# An antibody Fv against a PH domain-containing protein

The target is a PH domain-containing protein, and the sequence used here may be just one domain of it.

Target sequence: MERSTSAMKQEEWIKNLKLAIIKEDIESIASLIKTLDPHQGKLEEIRALLQEAIKIVSSKKESIAQDIKKLQRASKYIK

The site is mostly helical. One stretch presents Lys18, Ile21 and Ile22, with Glu24 in an adjoining loop. Another runs from Glu44 to Glu62, mixing charged and polar side chains with Ala48, Leu49 and Ile56.

Starting Fv: VH: QVQLVESGAEVKKPGSSVKVSCKASGGSLSNYSISWVRQAPGRGLEWMGRFSFLLDYINYAQNFPGRVTITADKSTSTVYMELRSLTSDDTAVYYCARDKNGSGDDVWGQGTMVTVSS VL: AIRMTQSPSTLSASVGDRVTITCRASQTVYNSLAWYQQKPGKAPKLLIYDASKLQSGVPSRFSGSGSGTEFTLTISSLQPDDFATYYCQQLRISFPWTFGQGTRLEIK

The two are predicted to dock like this:
């Protein structure tokens, strides 16, 4: 049950990030990246999503772009 | 290595439609996109749209309003591009290409020649 | 749509020359710029992505620079195999993605 609940939270997070990327919803992207949990797997999918997210946030939201870049760098060391 | 194989050349009459397929082999497309790009004889490259397997989403170029439909079959790693209401201006080679998460197309199909003539 | 303009349209150079091709965007594309080489009858081949990153398997004589609205592709020592047409493409997420009109490189 606990592992299933944690997996559902990770799947929901990924779904919400995909929707935010599709809608170009910068504020939702900002909120979501602050709650990333790398321990639940799917790191390659998450890395691909962060690559797309950085293209959206660009220079318009420099602070969010820097946070995404930090997560991209950190993801190299998690496994 | 991922390879993209497109369907064979087509000769079409004006007013008809064409549907080109693009099948991936040798790897997964689940975190990638497939773009469609065409090139008229002696002319430059023209982006038509993409299907994102990562996002399960489609983006279209604006210069084909209502004429292009891109679809995918995830179970067979195949993407399709259908162009309707053909004119002689649509005579071109149609490429599919794998997009590197918005960084560029690093794998290309061999191209499908579509000739539109009466 | 973001217009991409390449210059020159045609370039003639000798083996060993340093060659520079430029690409200008009508508005900023940040670093979302790719360069391709295309030989007659063949699909394009990716050379440079994210403005300056060399694609795997591409000779190190190819390099890219620039950001924002002005980009360059440089071939440091032209080889006979470099005869081709070169295209830039902007891939800013605000679709559509667009290509430059091409630069034909002729080797003498």
């Amino acid at each position: 049950m606990e592992r299933s609940t944690s997996a559902m939270k990770q799947e929901e997070w990924i779904k919400n990030l995909k929707l935010a990327i599709i809608k170009e919803d910068i504020e939702s992207i900002a909120s979501l990246i602050k709650t990333l949990d790398p321990h639940q797997g799917k790191l390659e999918e998450i890395r691909a999503l962060l690559q797309e997210a950085i293209k959206i946030v660009s220079s318009k939201k420099e602070s969010i772009a820097q946070d995404i870049k930090k997560l991209q760098r950190a993801s190299k060391y998690i496994k | 290595q991922v390879q993209l194989v497109e369907s064979g050349a087509e000769v079409k009459k004006p007013g008809s439609s064409v549907k080109v397929s693009c099948k991936a082999s040798g790897g997964s497309l689940s975190n990638y996109s497939i773009s469609w790009v065409r090139q008229a004889p002696g002319r430059g490259l023209e982006w038509m749209g993409r299907f994102s397997f990562l996002l399960d989403y489609i983006n279209y170029a604006q210069n084909f309003p209502g004429r292009v439909t891109i679809t995918a079959d995830k179970s067979t790693s195949t993407v399709y591009m259908e162009l309707r209401s053909l004119t002689s201006d649509d005579t071109a080679v149609y490429y599919c290409a794998r997009d590197k998460n918005g960084s560029g197309d690093d794998v290309w199909g061999q191209g499908t020649m579509v000739t539109v003539s009466s | 749509a973001i217009r991409m303009t390449q210059s020159p349209s045609t370039l003639s150079a000798s083996v060993g020359d340093r060659v520079t091709i430029t690409c200008r965007a009508s508005q900023t594309v940040y670093n979302s710029l790719a360069w391709y080489q295309q030989k007659p009858g063949k699909a394009p081949k990716l050379l440079i992505y994210d403005a300056s990153k060399l694609q795997s398997g591409v000779p190190s004589r190819f390099s890219g620079s620039g950001s924002g609205t002005e980009f360059t592709l440089t071939i440091s020592s032209l080889q006979p195999d470099d005869f081709a047409t070169y295209y830039c493409q902007q891939l800013r997420i605000s679709f559509p993605w667009t290509f430059g009109q091409g630069t034909r490189l002729e080797i003498k």

Binder residues are marked HC (heavy chain) or LC (light chain) and numbered sequentially along each chain, while unmarked residues belong to the target. All structures and binding outcomes here are predicted, not measured. Each design is built on the running best and compared with it.

## The Ser59 and Ile22 contacts, and CDR-H3

LC Y30G, in CDR-L1, is expected to be a weaker binder than the start. LC Tyr30 hydrogen-bonds to Ser59 and rests against it, and glycine has no side chain to do either. The variant cannot be placed reliably, so lost contact is an inferred cause.

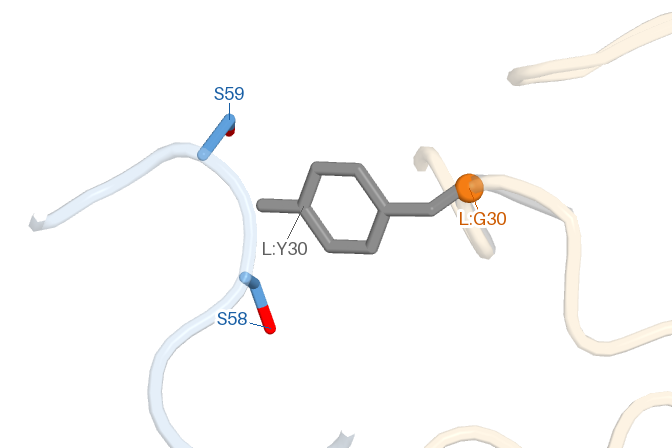
LC Y30G, overlaid on the earlier pose near Ser58 and Ser59, with the old side chain gray, the new one orange and target residues blue. These views use one predicted model apiece and draw its polar contacts as dashes; the description keeps to bonds found in a majority of the models.

HC Y57D, in CDR-H2, is also expected to bind more weakly. The tyrosine lies against Ile22, a nonpolar partner that would poorly suit a short, charged aspartate. No dependable pose emerges to confirm this.

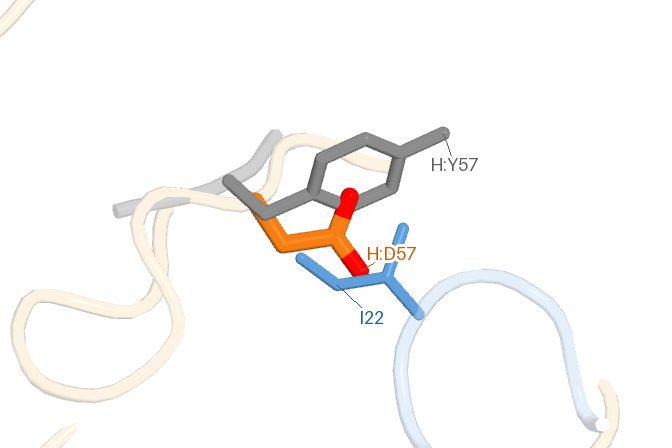
HC Y57D, overlaid on the earlier pose beside Ile22.

With HC D105L, in CDR-H3, predicted binding is about the same. Neither side chain keeps a steady hold on the target. Elsewhere, the backbone of HC Asn101 gains a hydrogen bond to Glu52, while the HC Arg50 salt bridge to Glu52 and the HC Ser103 hydrogen bond to Gln51 disappear. These changes may offset each other, or may matter little.

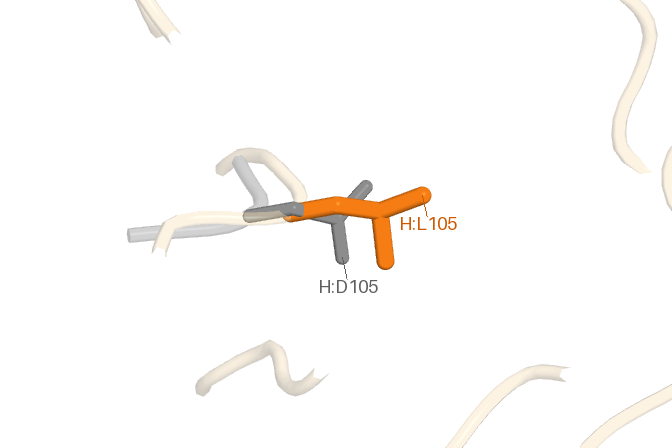
HC D105L, with no target residue near enough to draw.

HC Y57R is expected to give a weaker binder. Arginine has more reach than aspartate, but it too replaces the ring at Ile22 with a charged group, and the pose is again uncertain.

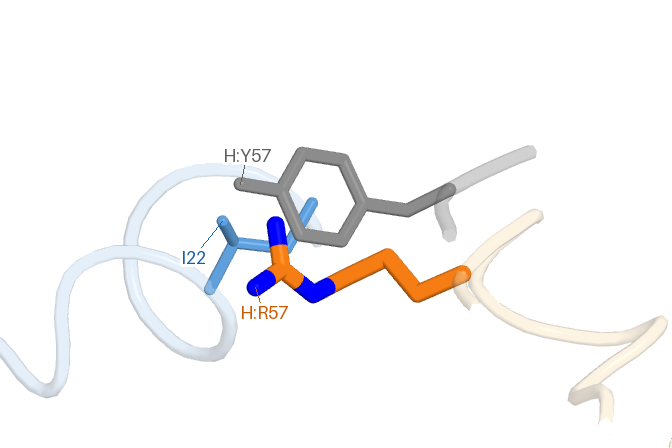
HC Y57R beside Ile22.

Combining HC Y57V with LC Y30R yields an expected weaker binder. The tyrosines facing Ile22 and Ser59 go together, and there is no trustworthy model of what replaces their contacts. Neither mutation can be blamed individually.

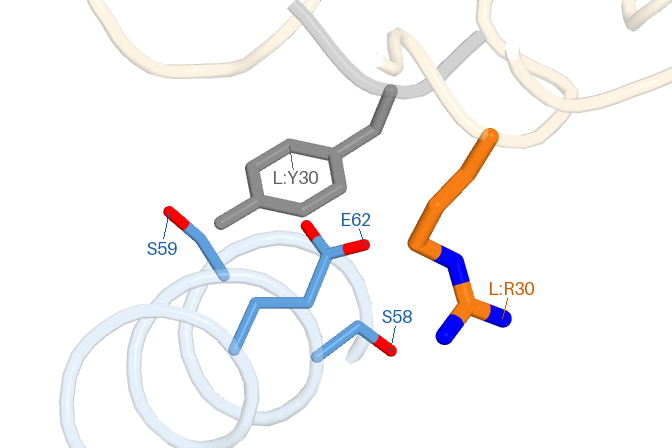
LC Y30R near Ser58, Ser59 and Glu62.

HC Y57M likewise weakens predicted binding, and leaves the pose unresolved. Methionine is nonpolar and could in principle suit Ile22, so charge alone does not explain the results here. The broad, rigid tyrosine ring may supply a fit that the replacements lack.

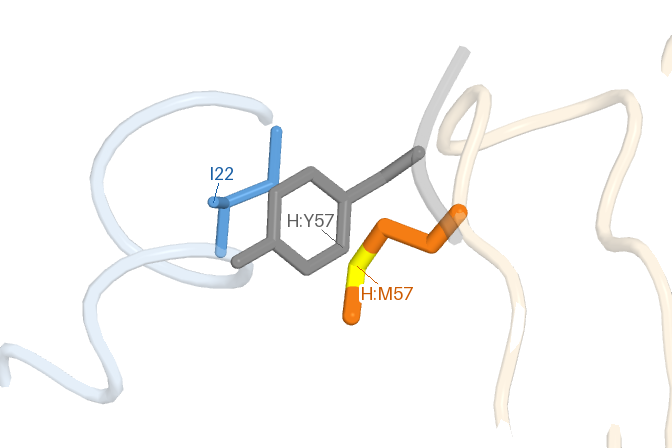
HC Y57M beside Ile22.

HC N101A, in CDR-H3, is expected to be a stronger binder and becomes the running best. Asparagine packs against Gln51, whereas alanine touches both Gln51 and Glu52. HC Leu54 also reaches Glu52, and LC Ser94 gains a hydrogen bond to Glu24. A small methyl group may let the loop settle closer to the helix without burying a polar amide. The HC Arg50 salt bridge and HC Ser103 hydrogen bond are lost, which suggests that they are dispensable.

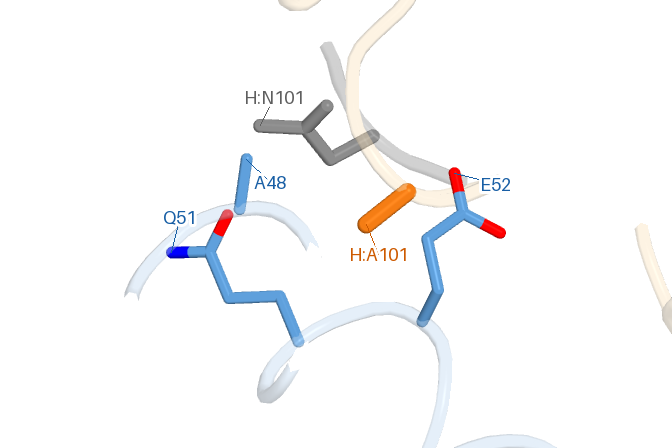
HC N101A with Ala48, Gln51 and Glu52.

## Around Glu24, Ala48 and Lys55

LC S94H, in CDR-L3, is expected to be an equally strong binder, or close to it, and is not kept. Histidine preserves serine's hydrogen bond to Glu24 and adds some packing there. Either side chain can donate to a carboxylate, and the extra bulk brings no evident benefit.

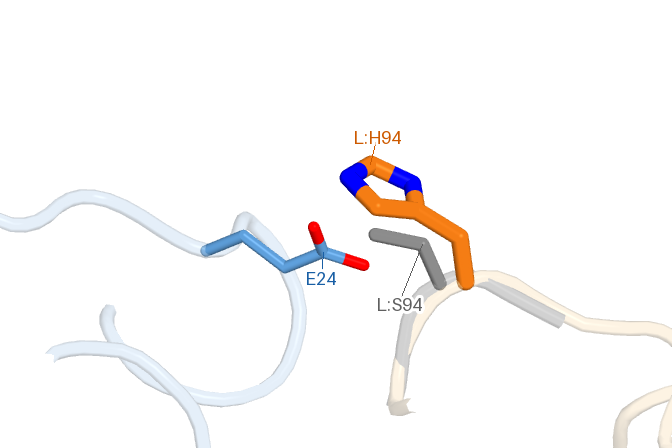
LC S94H beside Glu24.

The double mutation HC N31S/S52T is expected to produce a far weaker binder. HC Asn31, in CDR-H1, sits against Ala48, while HC Ser52, in CDR-H2, has no consistent target contact. Shortening the first could remove packing, and branching the second could disturb its loop. With no reliable pose and neither mutation tried alone, the cause stays open.

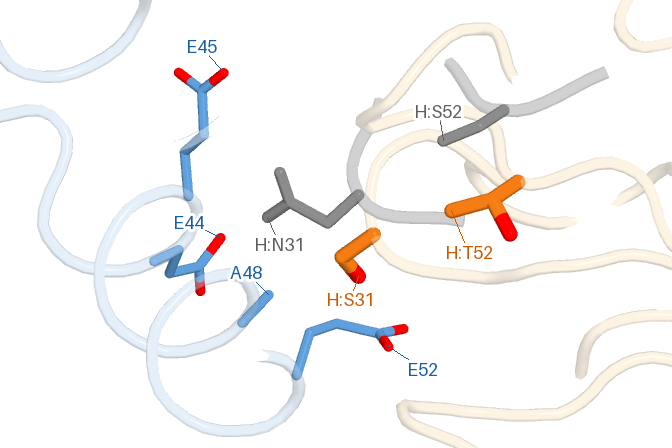
HC N31S/S52T with Glu44, Glu45, Ala48 and Glu52.

For LC N31M, in CDR-L1, expected binding hardly changes. The asparagine only grazes Lys55, and methionine finds no lasting contact. The backbones of HC Ala101 and HC Gly102 gain hydrogen bonds to Lys55, with no overall advantage.

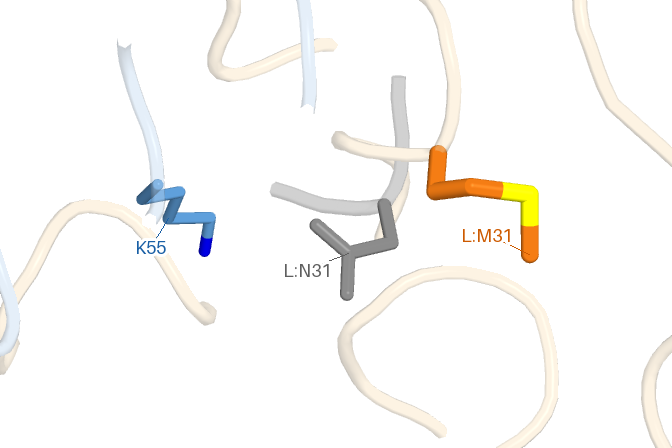
LC N31M near Lys55.

LC N31Q is similarly neutral in the predictions. Glutamine also fails to engage the target, and the same CDR-H3 backbone bonds appear. Since polar and nonpolar replacements behave alike, this position seems peripheral, and the running best keeps its asparagine.

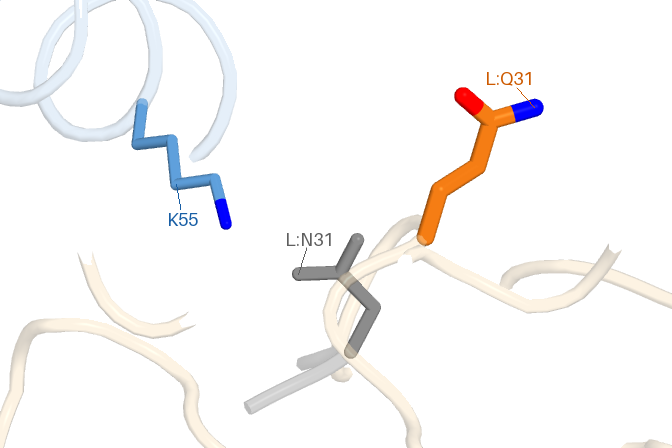
LC N31Q near Lys55.

With LC I93P, in CDR-L3, the design is expected to be a far stronger binder, and the mutation is carried forward. Isoleucine contacts Glu24 and Ile56, while proline lies against Lys55 and Ile56. The HC Gly102 backbone also gains a hydrogen bond to Lys55. The compact ring plausibly suits Ile56 and the hydrocarbon part of the lysine, and its restricted backbone may hold the loop in shape. The hydrogen bond alone is an unlikely explanation, since it also appears in the neutral LC Asn31 variants.

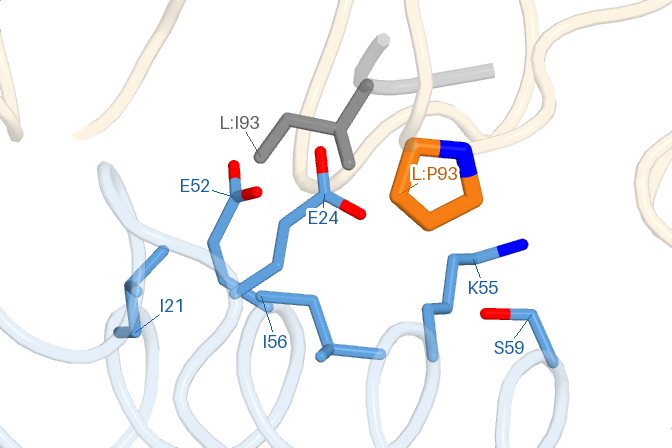
LC I93P with nearby target residues including Glu24, Lys55 and Ile56.

## The long helix, from Glu44 to Glu62

HC N31V together with LC Y30R is expected to make a stronger binder, and both mutations join the running best. HC Val31 keeps the Ala48 contact and extends it to Glu44, offering a nonpolar surface in place of an amide. At the other end of the site, LC Tyr30 packs against Ser59 and Glu62 and hydrogen-bonds to the Ser59 backbone. LC Arg30 instead leans on Ser58 and forms a salt bridge with Glu62, a natural partner for its positive charge.

Both changes make chemical sense, but their contributions cannot be separated. The earlier design containing LC Y30R also lacked HC Tyr57, which may account for its different outcome.

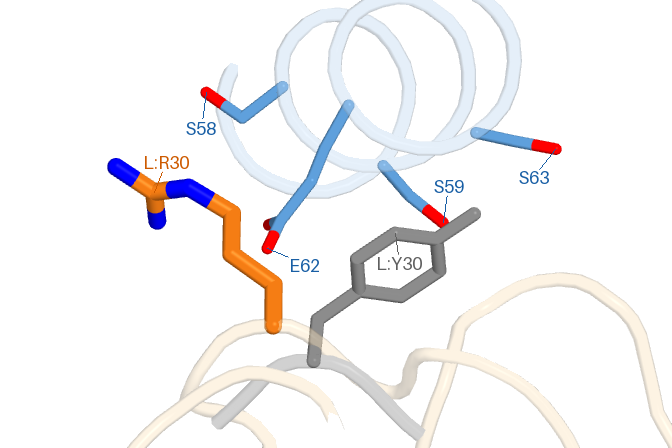
LC Y30R with Ser58, Ser59, Glu62 and Ser63.

The reversion LC P93I is expected to be a weaker binder. Isoleucine retains the Ile56 contact but not the packing against Lys55, and neighbouring LC Ser94 loses its hydrogen bond to Glu24. Proline is thus favored in both backgrounds tested.

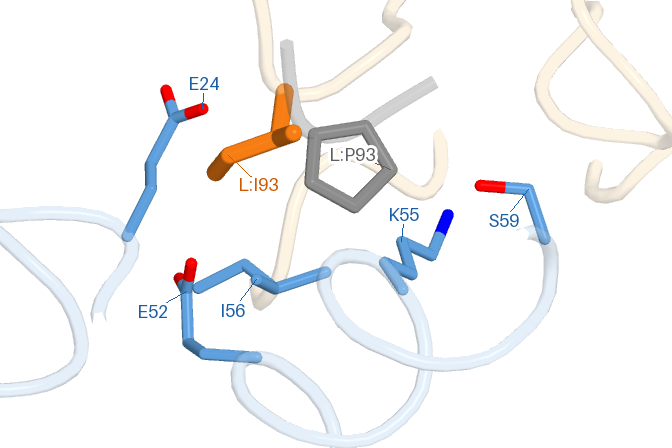
LC P93I with nearby target residues including Glu24, Lys55 and Ile56.

From HC V31W with LC R92Y comes another expected weaker binder. Tryptophan adds Glu45 to the Glu44 and Ala48 contacts, and in CDR-L3, tyrosine packs against Ser59, which the arginine only brushes. Meanwhile, the HC Ala101 backbone loses the hydrogen bond it makes to Lys55 in the running best. Added bulk may shift the central loop, though either mutation could be responsible.

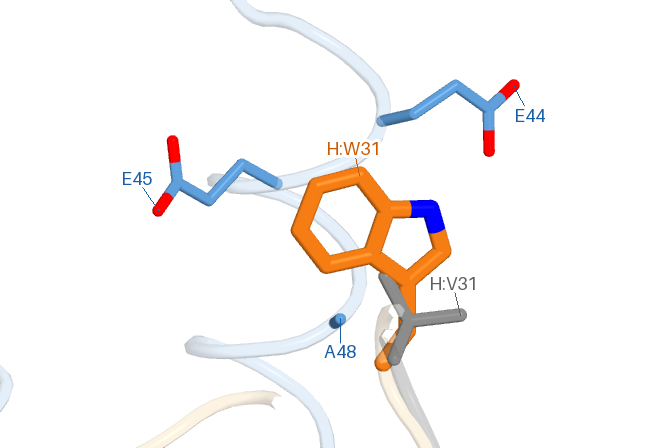
HC V31W with Glu44, Glu45 and Ala48.

HC L54I, in CDR-H2, is expected to bind more weakly. Like leucine, isoleucine packs against Ala48 and Leu49 and makes a backbone hydrogen bond to Lys18. It adds Glu45, but the HC Ala101 bond to Lys55 is lost. As the two side chains are isomers, shape is the likely issue: branching next to the backbone may alter how the Fv sits.

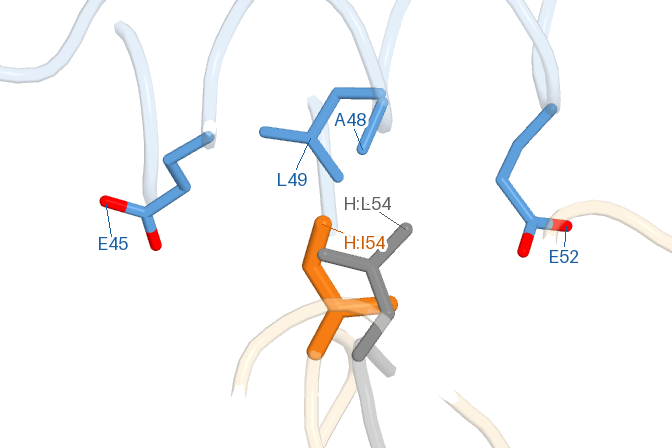
HC L54I with Glu45, Ala48, Leu49 and Glu52.

HC L54T leads to a far weaker expected binder. Threonine still touches Ala48 and Leu49, but the backbone bond to Lys18 goes, as does the HC Ala101 bond to Lys55. It branches like isoleucine and is also smaller and polar, which may explain the larger penalty at this nonpolar patch.

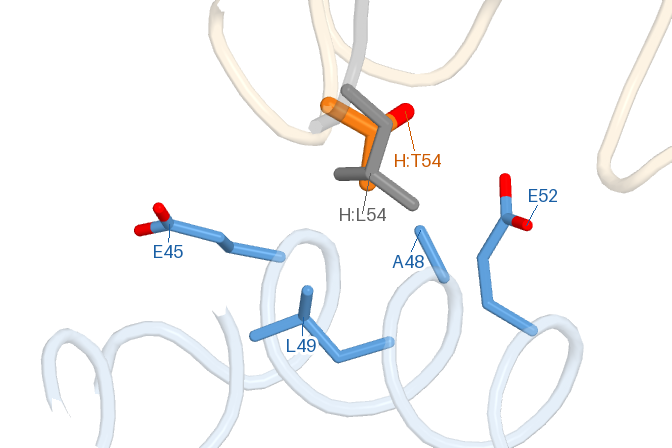
HC L54T with Glu45, Ala48, Leu49 and Glu52.

HC A101L is expected to be a weaker binder. Leucine keeps the Gln51 and Glu52 packing and the backbone bond to Lys55, and also reaches Ala48. In addition, LC Thr28 meets Glu62 and LC Pro93 meets Ser59. These contacts do not explain the decline, although alanine's advantage over both asparagine and leucine suggests that space is limited.

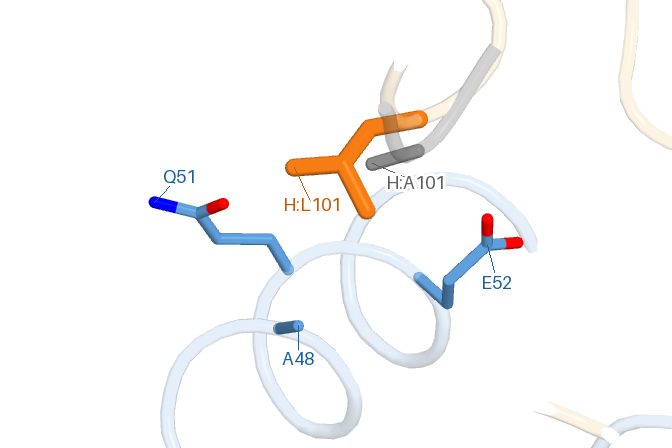
HC A101L with Ala48, Gln51 and Glu52.

## What the target asks of a binder

The best design overall carries HC N31V/N101A and LC Y30R/I93P. It is expected to be a far stronger binder than the start, and its interface is modelled with confidence.

Final Fv: VH: QVQLVESGAEVKKPGSSVKVSCKASGGSLSVYSISWVRQAPGRGLEWMGRFSFLLDYINYAQNFPGRVTITADKSTSTVYMELRSLTSDDTAVYYCARDKAGSGDDVWGQGTMVTVSS VL: AIRMTQSPSTLSASVGDRVTITCRASQTVRNSLAWYQQKPGKAPKLLIYDASKLQSGVPSRFSGSGSGTEFTLTISSLQPDDFATYYCQQLRPSFPWTFGQGTRLEIK

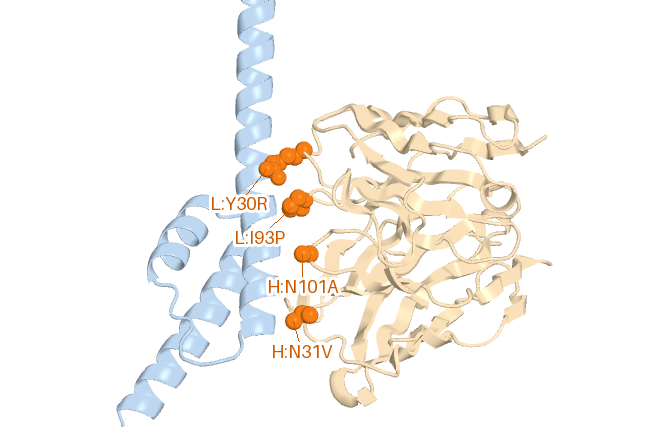
The whole final complex, with the target pale blue, the binder pale orange and side chains that differ from the start as orange spheres.

The predictions favor a nonpolar CDR-H2, with HC Leu54 against Ala48 and Leu49 and the HC Tyr57 ring against Ile22. HC Leu55, which is never varied, covers Lys18, Ile21 and Ile22. At the centre they favor compact side chains: alanine at HC 101 against Gln51 and Glu52, and proline at LC 93 against Lys55 and Ile56. Lys55 is also held by the CDR-H3 backbone and by a salt bridge from LC Asp50, another untested position.

At the edges, HC Val31 near Glu44 and Ala48 and LC Arg30 opposite Glu62 are favored as a pair. Serine and histidine at LC 94 serve Glu24 about equally, and the mutations tried at LC 31 and HC 105 make little difference.

The predictions argue against replacing HC Tyr57, branching next to the backbone or adding polarity at HC 54, enlarging HC Ala101, and stripping LC 30 to glycine. Larger side chains that merely touch more of the target bring no predicted gain here, and close fit appears to matter more.